# Mutation trials on a minibinder for a DUF523 protein

The target is a bacterial DUF523 domain-containing protein.

Target sequence: MEKILISACLVGDKVRYDGRSNYTPLIKQLMEKYELIPFCPEVEGGLLVPRNPSEQKNHKVFDNKGKEVTAYFEKGAELAYNICLYLNIRIAILKERSPSCGVHQVYDGSFSGKLVNGMGVTAKYLKQKGVAVFNEEEILSLLNQ

Starting binder sequence: DELRELRRYFRFFRKRFKGVFLLASENPDGTVTVIFIDFDEGRAYERRFSSLREAIDSARKVLRSGSYEILDRVFGERE

Structure prediction before any mutation:
């Protein structure tokens, strides 16, 4: 079965069951066609849980206390691609508006809820490397291919 | 819970090995699939365990050894 990368938050940390507690309804349909590989670029790049929220600003990433965390986001993006490379993953489903995973929109770095067109660090890197990226709102379109 | 325990072992593996362990799925029948990717050798291992507890025990065994030979034994050929 073809493997796809998916933002871990879209399938939840409680994946002990078939996703009944934390999945969207479309995740069950995805699992019928694909093997889902959950991944969190921020955690795997070295950030803690819990952590301060982060937004992109001027090609960098800052948390809401002003700390630059760009290197953690970049490490997570590189790891995400290496996972895709070694597992032959061609498709990633990524959480929209995330500073790591936003596909079409991200917050603007002001911590004011303002969205701009742009890509998260991991989403942009994977797309540049040839991985097809979709957000959670585009799952139905993917399933109809 | 058991998922948190397994993730703790994954973090320790990243400190001992140039690679990553991933929990790919916990299946309705109680089996779990774990993937390890060895970045030095460019190899991926995929193993289905009969339970989350078995996956945890196997991860602990590999971590305690720090050995790629033990990793191959735990995740290697099924026959």

All structures and effects described here come from computation, and none was measured in an experiment.

Trial 1. With L23I and A24P, both in the binder's first strand, predicted binding is unchanged. L23 only grazes target P38, whereas I23 rests against target I37 and I83, and binder F21 gains contact with target L79. P24 keeps just the light touch on P38 from A24's brush with target E35 through P38. The added packing brings no net gain, and the starting design remains the reference.

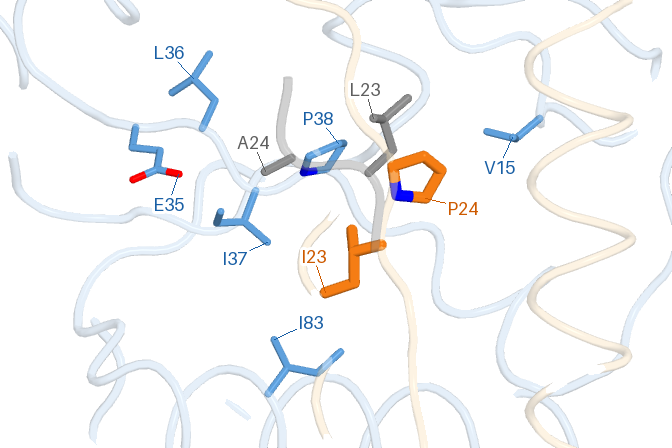
L23I and A24P near target E35 to P38 and I83, with old side chains gray, new ones orange and target residues blue. Here and below, any dashes link polar atoms that lie close in one sampled model; the discussion ignores those that don't recur across predictions.

Trial 2. L22I in the first strand and I35A in the second are predicted to be very harmful. In the reference, L22 lies against target I83, and I35 against target K3 and L87. The mutant cannot be placed reliably on the target. Alanine plausibly leaves too little hydrophobic surface at position 35, but either mutation could be responsible. Neither is kept.

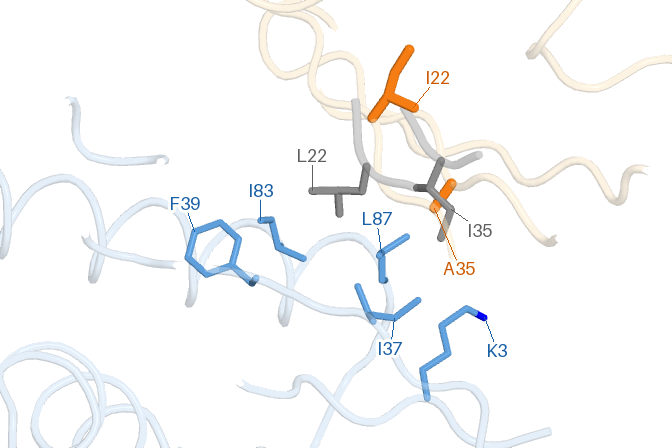
I35A and L22I, with target K3, I83 and L87.

Trial 3. The binder carrying E26D in the first strand and E46F in the third ranks worse. E26 has no consistent target partner, while E46 forms a salt bridge with target K3 close to the like-charged target E35. Phenylalanine cannot make that bridge, but the mutant's pose is too uncertain to establish a cause. The reference stands.

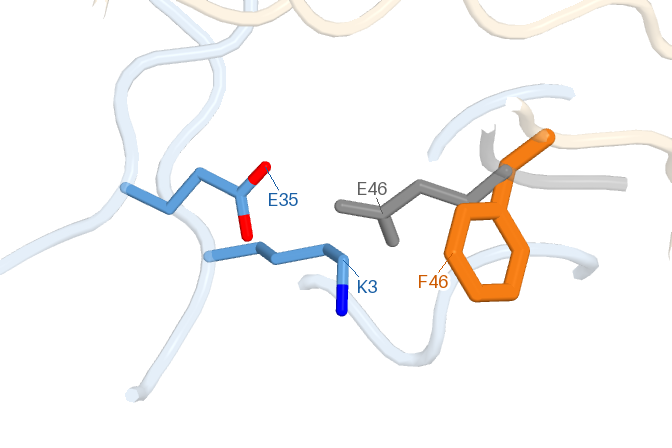
E46F beside target K3 and E35.

Trial 4. L23I returns with the loop mutation P28L, and the pair is expected to enhance affinity. I23 extends leucine's faint contact into packing on target I37, P38 and I83. L28 reaches target M31, a natural hydrophobic partner, where proline had no steady contact. Binder F21 also gains target L79, and binder F39 gains a backbone hydrogen bond to target Y86. Comparison with trial 1 hints that L28 matters, although A24P may have masked a benefit of I23 there. This design becomes the reference.

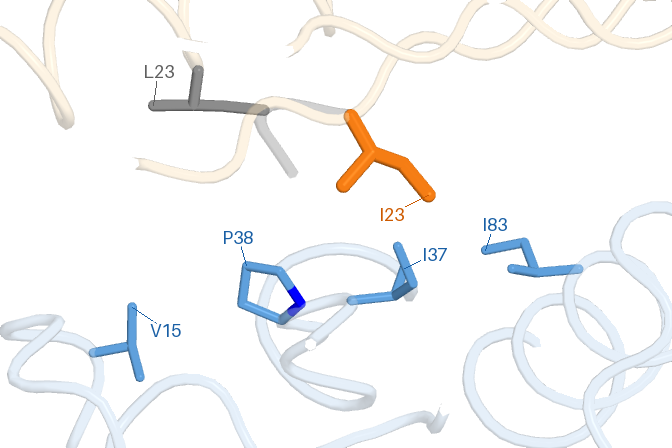
L23I among target V15, I37, P38 and I83.

Trial 5. Predicted binding is reduced by F39L, in a loop, together with E46I. Binder F39 covers target L79, N82 and Y86, but leucine retains only N82. I46 trades the salt bridge for packing on target K3, I37 and L87. The binder shifts: its R7 meets target V43, and its I23 meets target F39 and E44, while its F21 loses target F39, E44 and I83. The new contacts apparently do not make up for the lost aromatic ones, and both mutations are dropped.

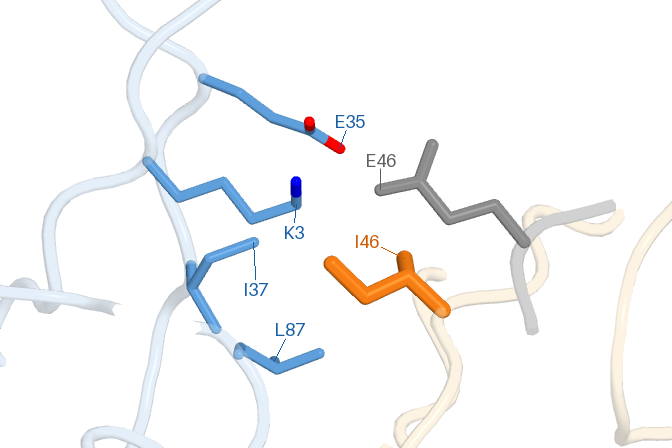
E46I with target K3, E35, I37 and L87.

Trial 6. R14Q in the first helix, combined with L28I, is inferior by the score. R14 makes a salt bridge with target E44 and a hydrogen bond to its backbone, whereas the shorter, neutral glutamine scarcely reaches it. I28 keeps target M31 and adds target E32. Losing the charge pair is a possible cost, though the two effects are not separated. The reference is retained.

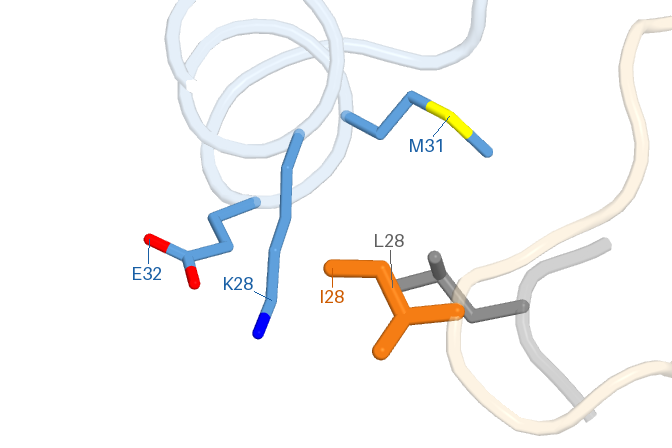
L28I near target K28, M31 and E32.

Trial 7. The first-helix mutation R4L, paired with E46D, is expected to reduce affinity. L4 skims target K14, where R4 had no stable contact, and D46 preserves the salt bridge to target K3. Binder S25 gains a hydrogen bond to the backbone of target L36, and binder L28 gains target E32. However, binder F39 loses target L79 and its hydrogen bond to target Y86, which may explain the decline. Neither mutation is adopted.

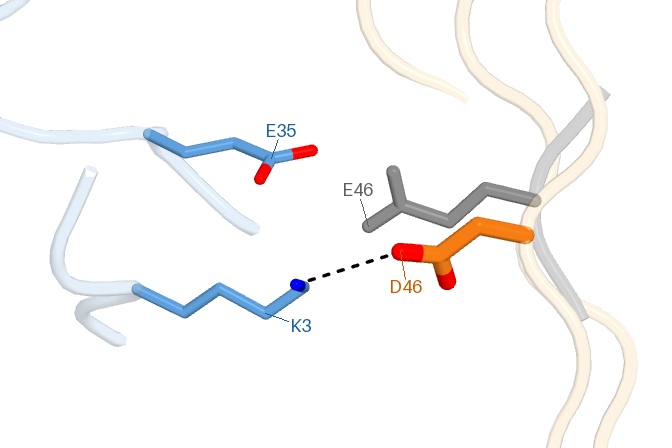
E46D next to target K3 and E35.

Trial 8. R11P in the first helix and L28K are together predicted to be harmful. Proline gives up R11's slight contact with target V43 and may distort the helix. K28 lies against target E32 in place of leucine's hydrophobic partner, M31. The pose moves, separating binder F21, S25 and I35 from target L79, P38 and I37, respectively. The reference does not change.

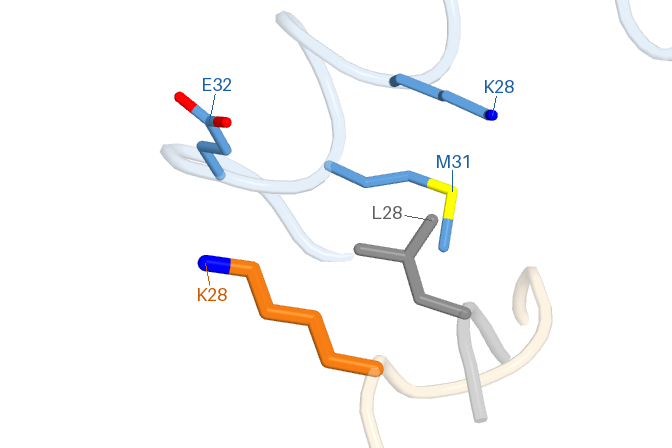
L28K with target K28, M31 and E32.

Trial 9. With F39V and E46K, the design ranks far worse. No trustworthy complex emerges, so any explanation rests on the old contacts. Valine is probably too small to span target L79, N82 and Y86, and lysine puts a positive charge where E46 paired with target K3. Both are discarded.

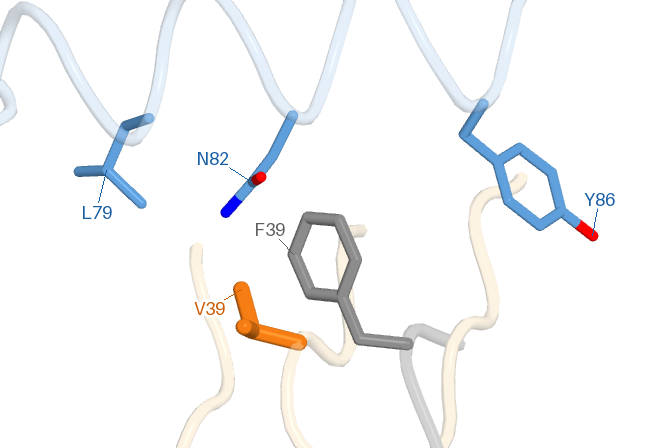
F39V facing target L79, N82 and Y86.

Trial 10. Predicted binding is improved by I35Y and the second-helix mutation K61R. Y35 keeps isoleucine's packing on target I37 and L87, adds target K3 and forms a hydrogen bond with target E35. A ring with a polar tip suits this partly hydrophobic, partly charged patch. Position 61 has no steady contact either way, so tyrosine is the likelier contributor. Binder S25 exchanges target P38 for a hydrogen bond to the target L36 backbone, binder L28 adds target E32, and binder F39 loses its hydrogen bond. Both mutations enter the reference.

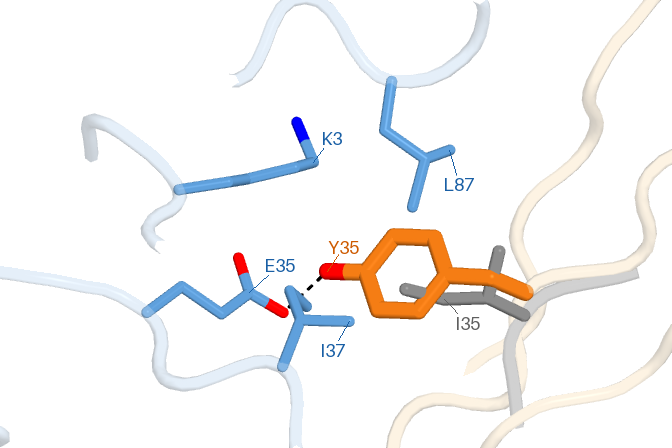
I35Y among target K3, E35, I37 and L87.

Trial 11. The R11Q and F39N variant is inferior by the score. Q11 remains marginal, brushing target V43 and now E44, and binder R14 gains packing on target E44. N39 contacts and hydrogen-bonds to target Y86 but abandons target L79 and N82. As with leucine and valine, a smaller side chain seems a poor substitute for the ring. The variant is set aside.

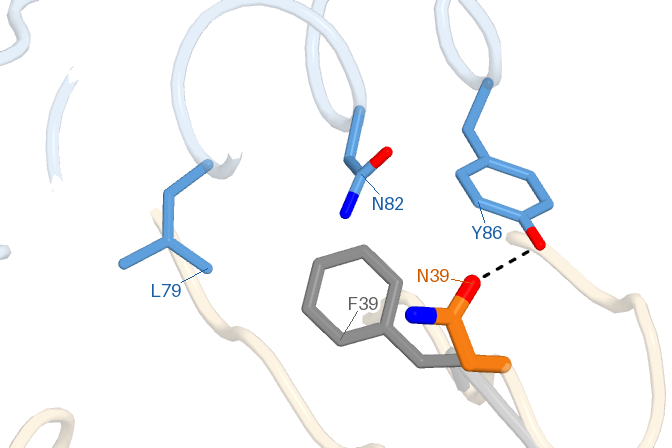
F39N near target L79, N82 and Y86.

Trial 12. I23Y and the second-strand mutation T33K are expected to reduce affinity sharply. In the current reference, I23 sits on target I37 and F39, while Y23 contacts only target P38. K33 forms a salt bridge with target E35, where threonine had no lasting contact, and binder L28 loses target E32. Tyrosine may be too bulky here, at a cost the new bridge does not repay. The reference holds.

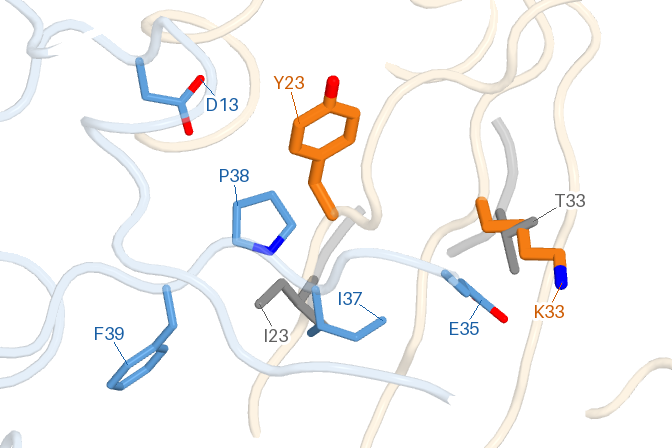
I23Y and T33K, with target E35, I37, P38 and F39.

Trial 13. L3R in the first helix and E41L in a loop are jointly predicted to be helpful. L3 has no regular partner, but the long arginine donates a hydrogen bond to the backbone of target V11. Position 41 makes no steady contact before or after. Binder S25 switches its hydrogen bond from target L36 to E35, and binder E46 loses its salt bridge with target K3. R3 offers the most direct explanation, though it is not tested alone. This becomes the reference.

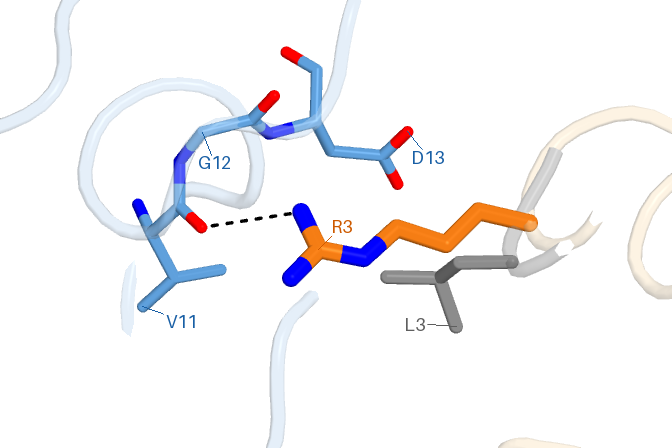
L3R beside target V11, G12 and D13.

Trial 14. Predicted binding is greatly reduced with D1A at the N-terminus and F21W in the first strand. A1 loses only a glancing contact with target K14. Binder F21 nestles among target F39, E44, L79 and I83, but tryptophan keeps L79 alone, suggesting that the larger ring does not fit. Neither mutation is carried forward.

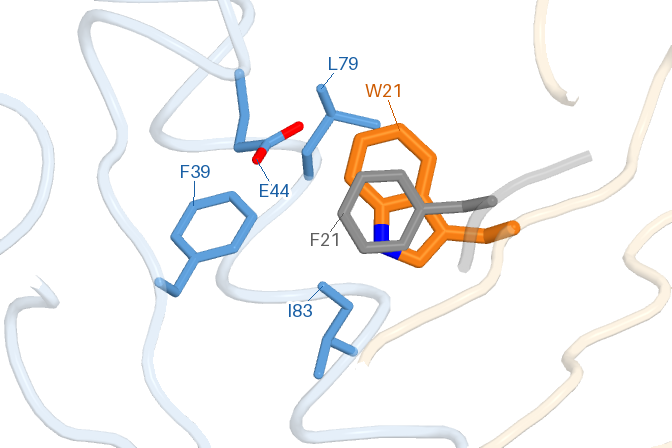
F21W with target F39, E44, L79 and I83.

Trial 15. R14Q is tried again, now with E46Q, and the pair is predicted to be harmless. Q14 forfeits the salt bridge and hydrogen bond to target E44, but also removes a positive charge near target K75. Q46 loses a marginal contact with target K3, and binder S25 gains packing on target E35. The R14 bridge thus looks dispensable in this setting, which weakens it as an explanation for trial 6. With no gain, the reference stays.

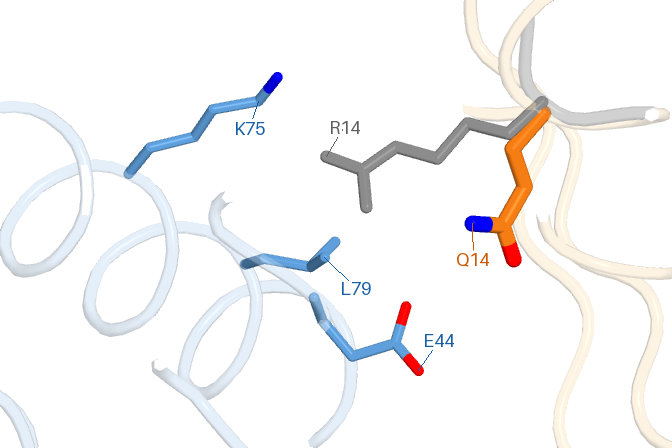
R14Q near target E44, K75 and L79.

Trial 16. D1M with Y35W ranks much worse. M1 loses the faint touch on target K14. W35 packs against the same target residues as tyrosine, K3, E35, I37 and L87, but lacks the hydrogen bond to E35. Binder S25 also moves its hydrogen bond from target E35 to the L36 backbone, and binder E46 approaches the like-charged E35. These polar changes may contribute, though they do not clearly explain so large a drop. Both mutations are rejected.

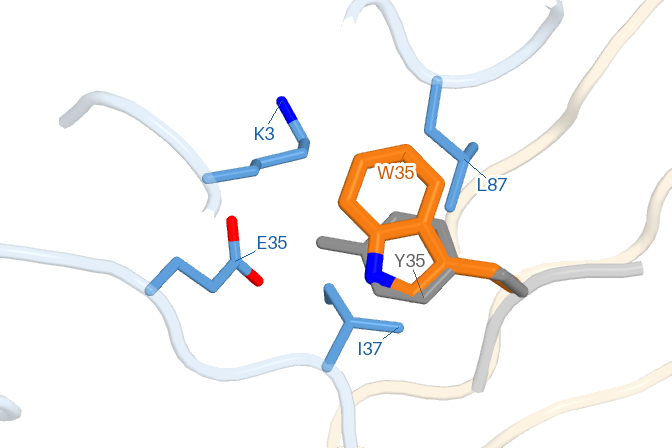
Y35W against target K3, E35, I37 and L87.

The best design is that of trial 13, carrying L3R, L23I, P28L, I35Y, E41L and K61R. It ranks far better than the start, and its interface is predicted with confidence.

Final binder sequence: DERRELRRYFRFFRKRFKGVFLIASENLDGTVTVYFIDFDLGRAYERRFSSLREAIDSARRVLRSGSYEILDRVFGERE

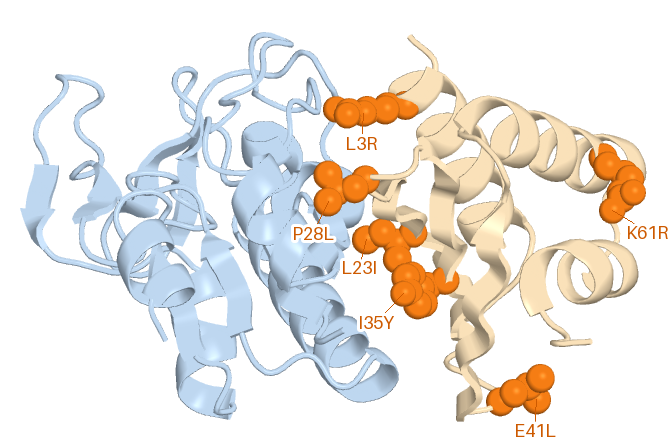
The final complex, with the target pale blue, the binder pale orange and side chains that differ from the start as orange spheres.

For this target, the predictions favor a hydrophobic binder face with carefully sized side chains. Binder F21 fits among target F39, E44, L79 and I83, and binder I23 covers target I37 and F39. Binder I37, never mutated here, rests on target I83, Y86 and L87, while binder F39 spans target L79, N82 and Y86. Leucine at binder position 28 reaches target M31 and E32. Tyrosine is favored at binder position 35, where it can both pack on target K3, I37 and L87 and hydrogen-bond to target E35.

Polar contacts complete the modelled interface: binder R3 with the target V11 backbone, binder R7 with target D13, binder S25 with target E35, and binder R14 with target E44, although the last appears replaceable. The predictions argue against larger rings at binder positions 21 and 23, alanine or tryptophan at 35, smaller side chains at 39, and proline in the first helix. Because every trial pairs mutations, these preferences for single positions remain inferences.